# Reading an antibody interface with a DUF4242 protein

The target, a DUF4242 domain-containing protein from Pseudomonadota: MKRFVIERNLPGVQNLAPGELREAAAKSNASIAKLGGKVTWEHSYVVQDKTFCIYIADSAESVMKHAQDSGFPANKVTEVRTVIEPMTAV

The starting antibody Fv: VH: QVQLKESGPGLVAPSQSLSITCTVSGFSLTDYDVHWVRQPPGKGLEWLGMMNYNDYTAYNSALKSRLSISKDNSKSQVFLKMNSLQTDDTAMYYCASPKSEEGYEVDYWGQGTSVTVSS VL: DIVMTQSPSSLAMSVGQKVTMNCKSSQSLGLAPFKFGIVAWYQQKPGQSPKLLIYFVSKRESGVPDRFIGSGSGTDFTLTISSVEAEDLADYFCQQSNVFKYTFGGGTKVEIK

In silico complex, binder last:
């Protein structure tokens, strides 16, 4: 299993109300449930007109299939090689 | 400078297969999607399918059983294959690409290649 | 696949008149909740490849005159030419994108009387 950063260009996404965000999350969860454990959603960052979504998946192909099924665009999919953090210095 | 250029057979007999090559320059096929669109004479635009930068493909549902799109990243080429041609497949065939990762439209168009299906 | 129905199929206008054409989608487009669909408009002059005019419903592509105005939401989208010029003789197509799939409208032919 690999980690991916997914960039989604979603004009106006920063303006979605909490109920709309709840519906989007439910749609993503429903799509993930269909993929038989090939994709796990960790969390997403919502910024102006874009999201950065952090997913665990067996492949980039599974990420793209989730995008097609859920209707969430996947404009750029980047495999995470490693994670660094303040404790990495220790 | 971004450019796309289609190359195809011109004339094809009914029931045969069509192969068209889109040669791209000014961008990498590992960074940008390429779309195929056709236009029958005097008629509108019909989206056929696309090749994604991550090798994902999608097709027009009405034509999916007859279409195949592939690419060779090292040659900067995208290939359209269509089986079982009929006379109503006569059209101008275009390849096209978004100019940016933020776009959901096709900004760069090839000049098109004319394909006639007749006996 | 989402169907885009475009109207009228043709129209003829005098220079300086306002041109309005419509595109209707078979389902609601936009962000709520991620029924993602972005509308674009293309101009195609005789013998040429299509040229992008409008993207994201209402944004003009670089170099496109201010007389071209895109608007709409939900299922109903409009391209307006506020004061048509002789060079605007062309076919106009709307297009939606739904993730990896595109759909074009049938087109509107604009002629100058």
């Amino acid at each position: 299993m690999k980690r991916f950063v997914i960039e989604r260009n979603l004009p106006g996404v920063q303006n979605l109300a909490p109920g709309e965000l709840r519906e989007a999350a439910a749609k993503s969860n429903a799509s993930i449930a269909k993929l038989g454990g090939k994709v796990t959603w960790e969390h997403s960052y919502v910024v102006q007109d874009k999201t950065f979504c952090i997913y665990i998946a067996d492949s980039a192909e599974s990420v793209m299939k989730h995008a097609q099924d859920s209707g969430f665009p996947a404009n750029k999919v980047t495999e995470v090689r490693t994670v660094i953090e303040p404790m990495t210095a220790v | 400078q971004v450019q796309l250029k289609e190359s195809g057979p011109g004339l094809v007999a009914p029931s045969q297969s069509l192969s068209i090559t889109c040669t791209v320059s000014g961008f990498s096929l590992t960074d940008y999607d390429v779309h195929w669109v056709r236009q029958p004479p005097g008629k509108g635009l019909e989206w056929l399918g696309m090749m994604n930068y991550n090798d994902y493909t999608a097709y027009n549902s009405a034509l999916k059983s007859r279409l195949s799109i592939s690419k060779d990243n090292s040659k900067s080429q995208v290939f359209l294959k269509m089986n079982s041609l009929q006379t109503d497949d006569t059209a101008m065939y275009y390849c096209a690409s978004p100019k940016s990762e933020e776009g959901y439209e096709v900004d760069y168009w090839g000049q098109g290649t004319s394909v006639t299906v007749s006996s | 696949d989402i169907v885009m129905t475009q109207s009228p199929s043709s129209l003829a206008m005098s220079v300086g008149q306002k041109v309005t054409m419509n595109c209707k989608s078979s389902q609601s487009l936009g962000l709520a909740p991620f029924k993602f669909g972005i509308v674009a408009w293309y101009q195609q002059k005789p013998g040429q490849s299509p040229k992008l005019l409008i993207y994201f419903v209402s944004k003009r592509e670089s170099g496109v005159p201010d007389r071209f105005i895109g608007s709409g939401s939900g299922t109903d989208f409009t391209l307006t030419i506020s004061s048509v010029e002789a060079e605007d003789l062309a076919d106009y197509f709307c297009q939606q994108s739904n993730v990896f799939k595109y759909t074009f409208g049938g087109g509107t032919k604009v002629e100058i009387k």

Residues are numbered sequentially along each chain, and binder residues are marked heavy or light. All structures and binding effects here are calculated; none was measured.

At the start, heavy Tyr53 and Tyr104 hydrogen-bond to the target's strands, around Asn9 and Asn75 to Val77. Heavy Tyr56 and light Val99 and Phe100 lie against the target helix bearing Met64 and Gln68. Light Phe34 covers a hydrophobic patch of target Leu10, Val13, Leu16 and Phe72, while light Phe36 and Phe56 meet target Pro11.

Each mutant is made from, and compared with, the best design so far, called the reference.

## 1. Light position 34

Q: How would you characterise the predicted impact of light Phe34→Ile on the bound state?

A: It is destabilised in the prediction, and the starting design remains the reference. The mutant cannot be placed reliably on the target, so its contacts are unknown. Isoleucine is hydrophobic too, but perhaps too short to span the patch that the ring covers.

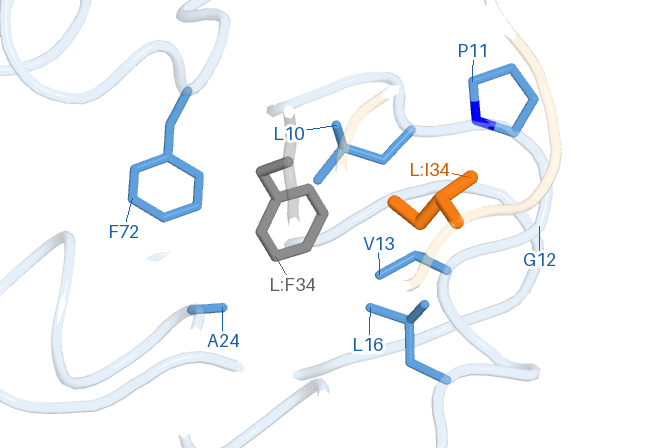
Light Phe34→Ile overlaid on the reference pose near target Leu10, Val13, Leu16 and Phe72, with the old side chain gray, the new orange and the target blue. Each close-up shows one of several predicted models, with close polar atoms joined by dashes; only those that persist from model to model count as bonds in the text.

## 2. CDR-H2, CDR-H3 and CDR-L1

Q: Does heavy Tyr53→Glu/Tyr104→Leu with light Leu31→Trp/Phe34→Trp make the binder stickier?

A: No, it is predicted to be less sticky, and is set aside. No dependable pose emerges. Both tyrosines that bond to the target's strands are gone, and bulky indoles replace light Phe34 and light Leu31, which only grazes target Leu10. Any of these could be responsible.

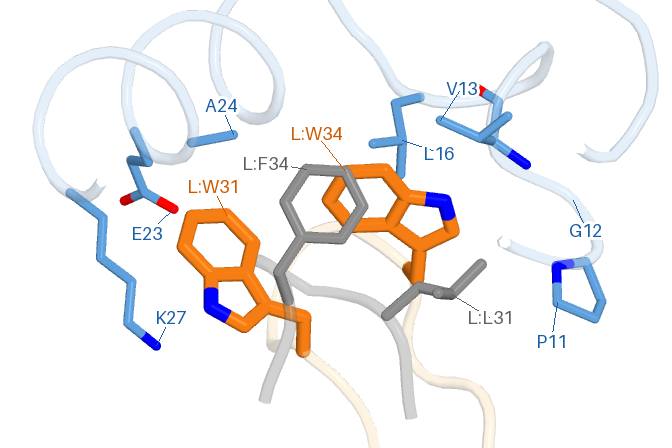
Light Leu31→Trp/Phe34→Trp overlaid on the reference pose near target Pro11, Val13 and Leu16.

## 3. Heavy positions 100 and 101

Q: Does heavy Ser100→Asp/Glu101→Gln strengthen binding?

A: Yes, predicted binding strengthens, and this mutant becomes the reference. Heavy Glu101 merely brushes target Asn75 and Lys76, whereas glutamine makes a backbone hydrogen bond to Asn75. Heavy position 100 makes no lasting contact either way. Elsewhere, light Lys35 gains a salt bridge to target Glu20, and heavy Tyr56 loses its bond to target Gln68. The mutations may settle CDR-H3 against the strand, but neither is tested alone.

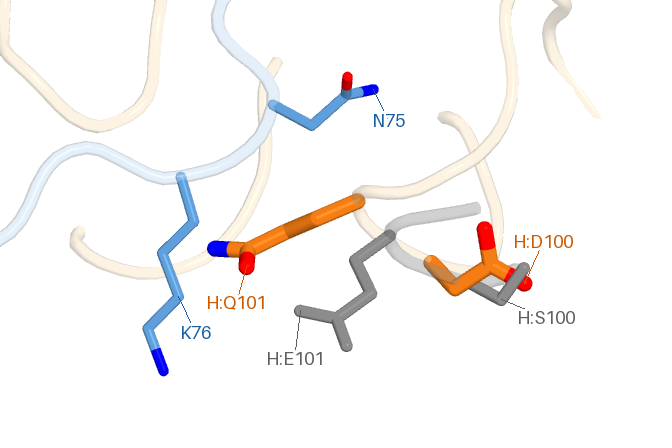
Heavy Ser100→Asp/Glu101→Gln with target Asn75 and Lys76.

## 4. Heavy positions 102 and 103

Q: What does heavy Glu102→Pro/Gly103→Leu do to the bound state?

A: The modelled bound state is destabilised, so the reference stands. Heavy Glu102 has a backbone hydrogen bond to target Asn9 and a salt bridge to target Lys50. Proline gives up both and engages target Asn75 instead, while heavy Gln101 loses its bond there. The new leucine hardly reaches the target. Proline lacks a backbone NH and glycine permits unusual turns, so either mutation could disturb the loop.

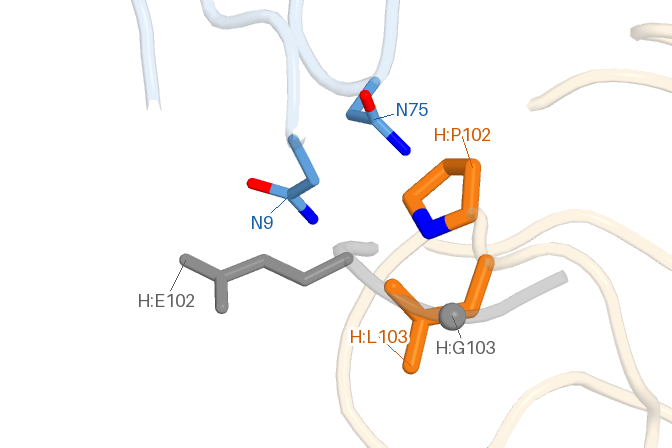
Heavy Glu102→Pro/Gly103→Leu near target Asn9 and Asn75, with the old binder overlaid on the new pose.

## 5. CDR-H2, CDR-H3 and CDR-L1

Q: Does heavy Asn54→Leu/Glu102→Leu with light Pro33→Phe/Lys35→Arg make the binder stickier?

A: Yes, it is computed to be stickier, and all four mutations are carried forward. Heavy Leu54 rests on target Met64, as the asparagine did, offering a better hydrophobic match. Heavy Leu102 keeps the backbone bond to target Asn9 and adds packing on Asn75. Light Phe33 touches target Glu23 but loses proline's contacts with Glu20 and Ala24.

The salt bridges to target Lys50 and Glu20 both disappear, so neither seems essential. The credit belongs to the set as a whole.

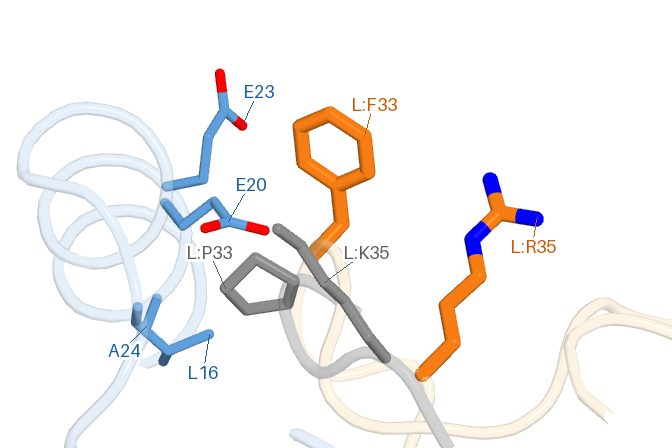
Light Pro33→Phe/Lys35→Arg with target Leu16, Glu20, Glu23 and Ala24.

## 6. Heavy 53 and light 36

Q: Does heavy Tyr53→Trp with light Phe36→Tyr strengthen binding?

A: No, predicted binding gets much weaker, and the reference is kept. The mutant has no trustworthy placement. Heavy Tyr53 bonds to the backbone of target Val77, and tryptophan lacks its hydroxyl. Light Phe36 lies against target Leu10 and Pro73, where an added hydroxyl might go unpartnered. Either could account for the loss.

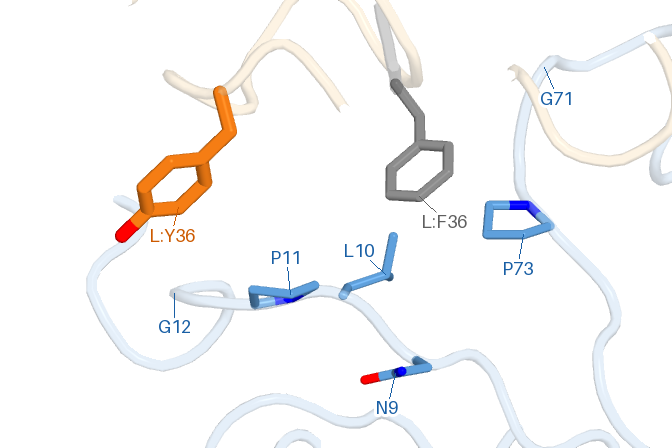
Light Phe36→Tyr overlaid on the reference pose near target Leu10, Pro11 and Pro73.

## 7. Heavy position 102

Q: How would you characterise the impact of heavy Leu102→Met on the bound state?

A: The computed bound state is stabilised, giving a new reference. Methionine retains the backbone bond to target Asn9 and the packing on Asn9 and Asn75, and extends to target Glu7 and Lys76. This single mutation suggests that a long, flexible, unbranched side chain fits across these strands better than leucine, even among polar neighbours.

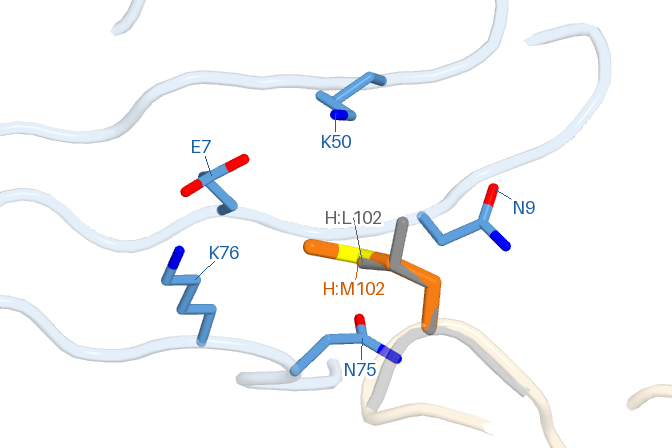
Heavy Leu102→Met with target Glu7, Asn9, Asn75 and Lys76.

## 8. CDR-H2, CDR-H3, CDR-L1 and CDR-L2

Q: Does heavy Tyr53→Trp/Gly103→Phe with light Phe34→Lys/Phe56→Leu make the binder stickier?

A: No, it is predicted to be far less sticky, and is dropped. Its pose is uncertain. In the reference, heavy Gly103 skirts target Asn75, light Phe34 has a backbone bond to target Lys27, and light Phe56 covers target Pro11. Heavy Tyr53→Trp again removes the hydroxyl by target Val77; its recurrence makes it a suspect, though it is never isolated.

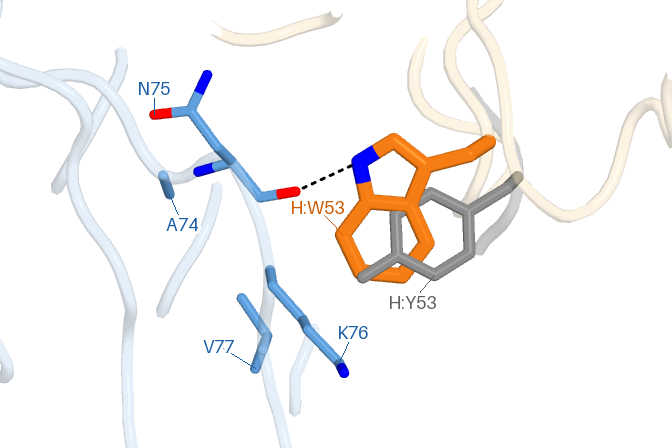
Heavy Tyr53→Trp with target Ala74, Asn75, Lys76 and Val77.

## 9. Heavy 98 and 107, and light 31

Q: Does heavy Pro98→Lys/Asp107→Ala with light Leu31→Pro strengthen binding?

A: Yes, modelled binding strengthens, and this mutant takes over as the reference. None of the new residues holds a contact with the target, and light position 31 actually gives up target Leu10, Pro11 and Gly12. Light Phe36 also leaves its partners.

However, heavy Met102 and Gly103 gain backbone bonds to target Asn75, while heavy Gln101 trades its own for packing on target Lys76. The effect is plausibly indirect, with mutations at the base of CDR-H3 reshaping its tip.

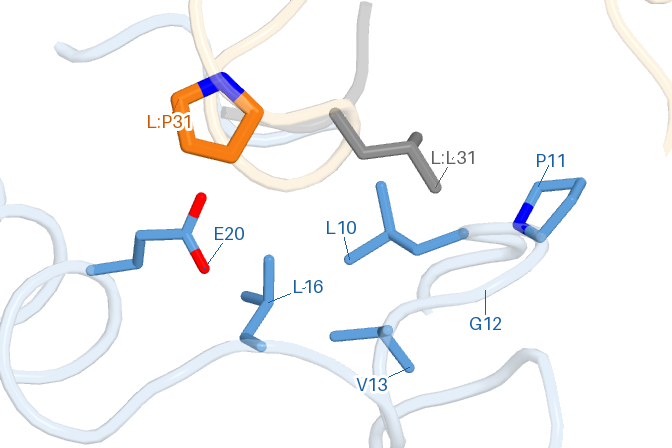
Light Leu31→Pro with target Leu10, Pro11 and Gly12.

## 10. Heavy 102 and light 32

Q: How does heavy Met102→Leu with light Ala32→Ser affect the bound state?

A: It is predicted to be destabilised, and the reference stays. Leucine preserves the backbone bonds to target Asn9 and Asn75 but loses methionine's packing on them and on Glu7. Heavy Gly103 also loses its bond. Light position 32 stays clear of the target. This agrees with mutant 7, although the serine may contribute.

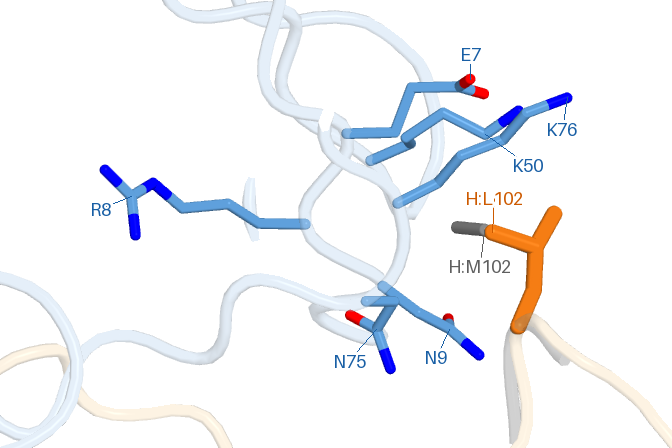
Heavy Met102→Leu with target Glu7, Asn9 and Asn75.

## 11. Heavy positions 52 and 102

Q: Does heavy Asn52→Leu/Met102→Leu make the binder stickier?

A: No, it is computed to be much less sticky, and is not kept. Heavy position 52 only skims target Met64, before and after. Heavy Leu102 packs against target Asn75 but no longer Glu7 or Asn9, and heavy Gln101 and Gly103 lose their holds on that region. Light Phe36 regains target Leu10 and Pro73, evidently without compensating.

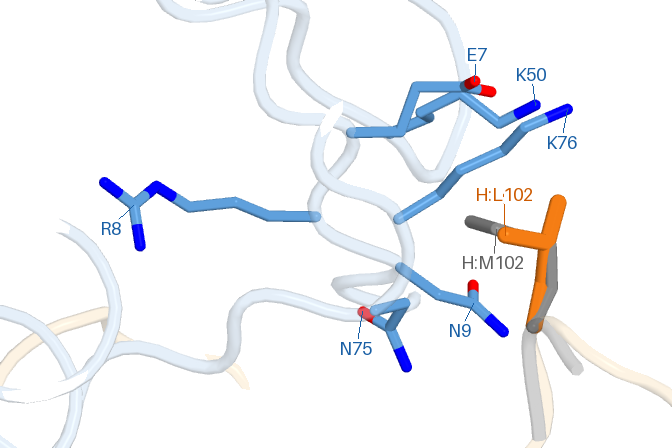
Heavy Met102→Leu beside target Glu7, Asn9, Asn75 and Lys76.

## 12. CDR-H2, CDR-H3, CDR-L2 and CDR-L3

Q: Does heavy Leu54→Phe/Met102→Asn with light Phe56→Trp/Phe100→Tyr strengthen binding?

A: No, predicted binding is far weaker, leaving the reference unchanged. Heavy Phe54 adds target Ala60 to leucine's contacts with Met64 and Val77, and light Trp56 stays on target Pro11. But short, polar heavy Asn102 scarcely reaches target Asn9, and light Tyr100 exchanges target Gln68 for a bond to the backbone of Ala74. The losses at these last two positions are the likeliest explanation.

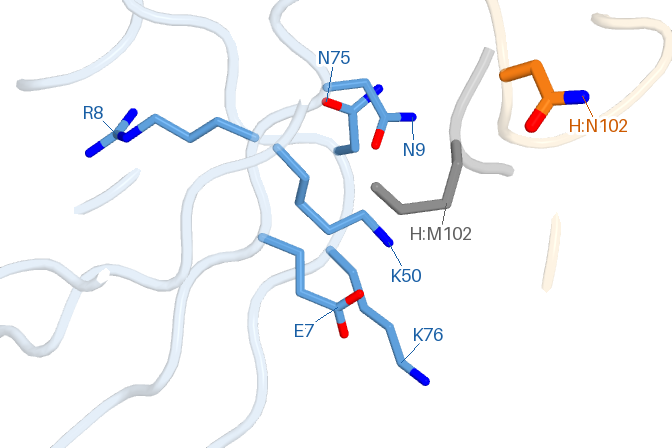
Heavy Met102→Asn with target Glu7, Asn9 and Asn75.

## 13. Heavy 52 and light 32

Q: How would you characterise the impact of heavy Asn52→Leu with light Ala32→Ser on the bound state?

A: The modelled bound state is destabilised, and neither mutation is adopted. Their own contacts do not explain it: heavy 52 still grazes target Met64, and light 32 still has no steady partner. Elsewhere, heavy Gly103 loses its bond to target Asn75 and light Val99 leaves target Ala67 and Gln68, hinting at a shift in the loops.

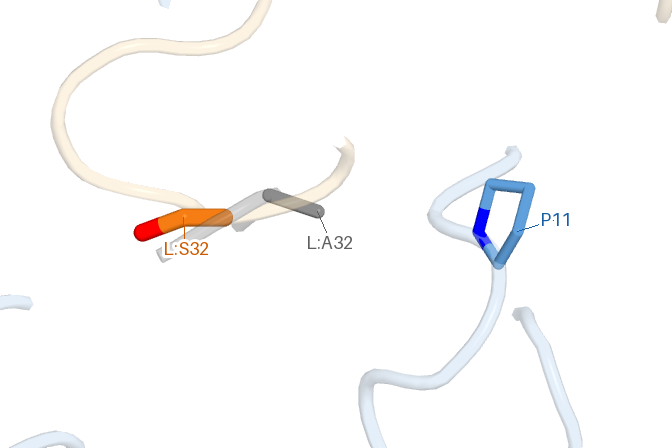
Light Ala32→Ser with target Pro11.

## 14. CDR-H2, CDR-H3 and CDR-L2

Q: Does heavy Leu54→Phe/Gly103→Arg/Tyr104→Leu with light Phe56→His make the binder stickier?

A: No, it is expected to be far less sticky, and the reference holds. Heavy Tyr104 packs on and hydrogen-bonds to both target Asn9 and Asn75; leucine keeps only its contact with Pro73. Heavy Arg103 loses glycine's backbone bond, and light His56 has little grip on target Pro11. Heavy Phe54 again reaches target Ala60, but the damage around the asparagines probably dominates.

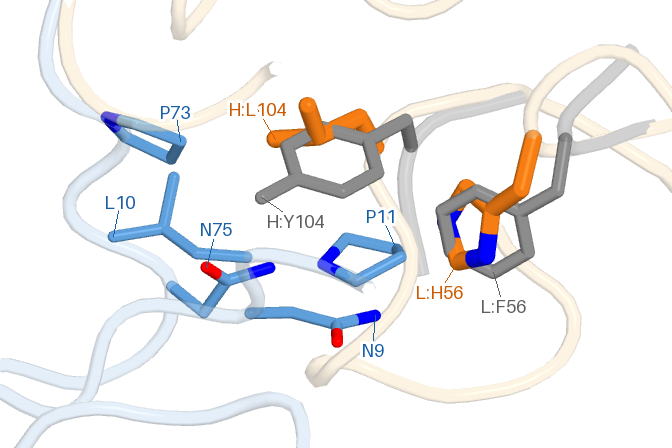
Heavy Tyr104→Leu and light Phe56→His with target Asn9, Pro11, Pro73 and Asn75.

## 15. Heavy 52 and 102, and light 34

Q: Does heavy Asn52→Leu/Met102→Leu with light Phe34→Leu strengthen binding?

A: No, computed binding gets much weaker, and the mutant is discarded. Light Phe34 has no stable contact in this reference, whereas leucine meets target Glu23 and Lys27. Heavy Leu52 now packs against target Met64. Yet heavy Leu102 keeps only its backbone bonds, and heavy Gln101 and Gly103 let go, as in mutant 11. The new contacts apparently cannot repay a looser CDR-H3.

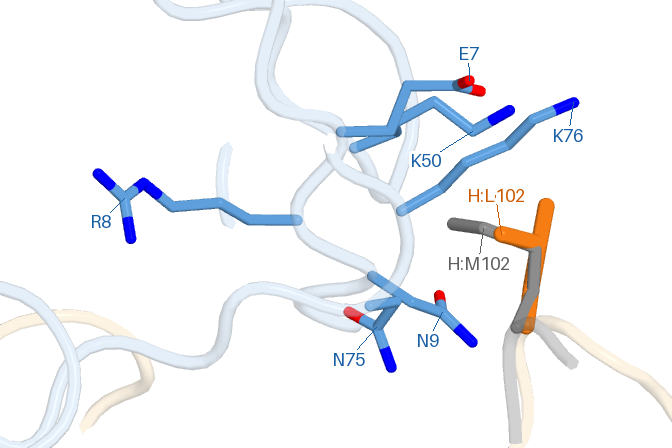
Heavy Met102→Leu near target Glu7, Asn9, Asn75 and Lys76.

## The resulting design

Mutant 9 is the best overall, with a confidently modelled interface and predicted binding far better than at the start. It carries heavy Asn54→Leu/Pro98→Lys/Ser100→Asp/Glu101→Gln/Glu102→Met/Asp107→Ala and light Leu31→Pro/Pro33→Phe/Lys35→Arg.

Its sequence: VH: QVQLKESGPGLVAPSQSLSITCTVSGFSLTDYDVHWVRQPPGKGLEWLGMMNYLDYTAYNSALKSRLSISKDNSKSQVFLKMNSLQTDDTAMYYCASKKDQMGYEVAYWGQGTSVTVSS VL: DIVMTQSPSSLAMSVGQKVTMNCKSSQSLGPAFFRFGIVAWYQQKPGQSPKLLIYFVSKRESGVPDRFIGSGSGTDFTLTISSVEAEDLADYFCQQSNVFKYTFGGGTKVEIK

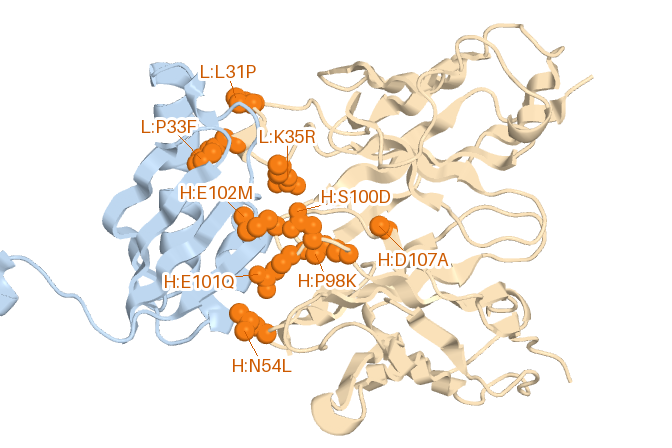
The whole final complex, with the target pale blue, the binder pale orange and side chains that differ from the start as orange spheres.

## What this target wants

The predictions favor a CDR-H3 fitted closely to target Asn9 and Asn75: long, flexible methionine at heavy 102, glycine at 103, and tyrosine at 104 for both packing and hydrogen bonding. Heavy Tyr53 supplies a hydroxyl for the backbone of target Val77.

Around that centre, they favor hydrophobic and aromatic side chains. Heavy Leu54 and Tyr56 and light Val99 and Phe100 cover the target's Met64 to Gln68 stretch. Light Phe56 sits on target Pro11, and light Phe33 now covers target Leu10, Leu16 and Phe72, originally the job of light Phe34.

They disfavor shortening heavy Met102. With less certainty, since these mutations come in groups, they also disfavor replacing heavy Tyr53, Gly103 or Tyr104, or putting leucine at heavy 52. The salt bridges seen along the way appear dispensable, and extra peripheral contacts do not seem worth a weaker hold on the target's strands.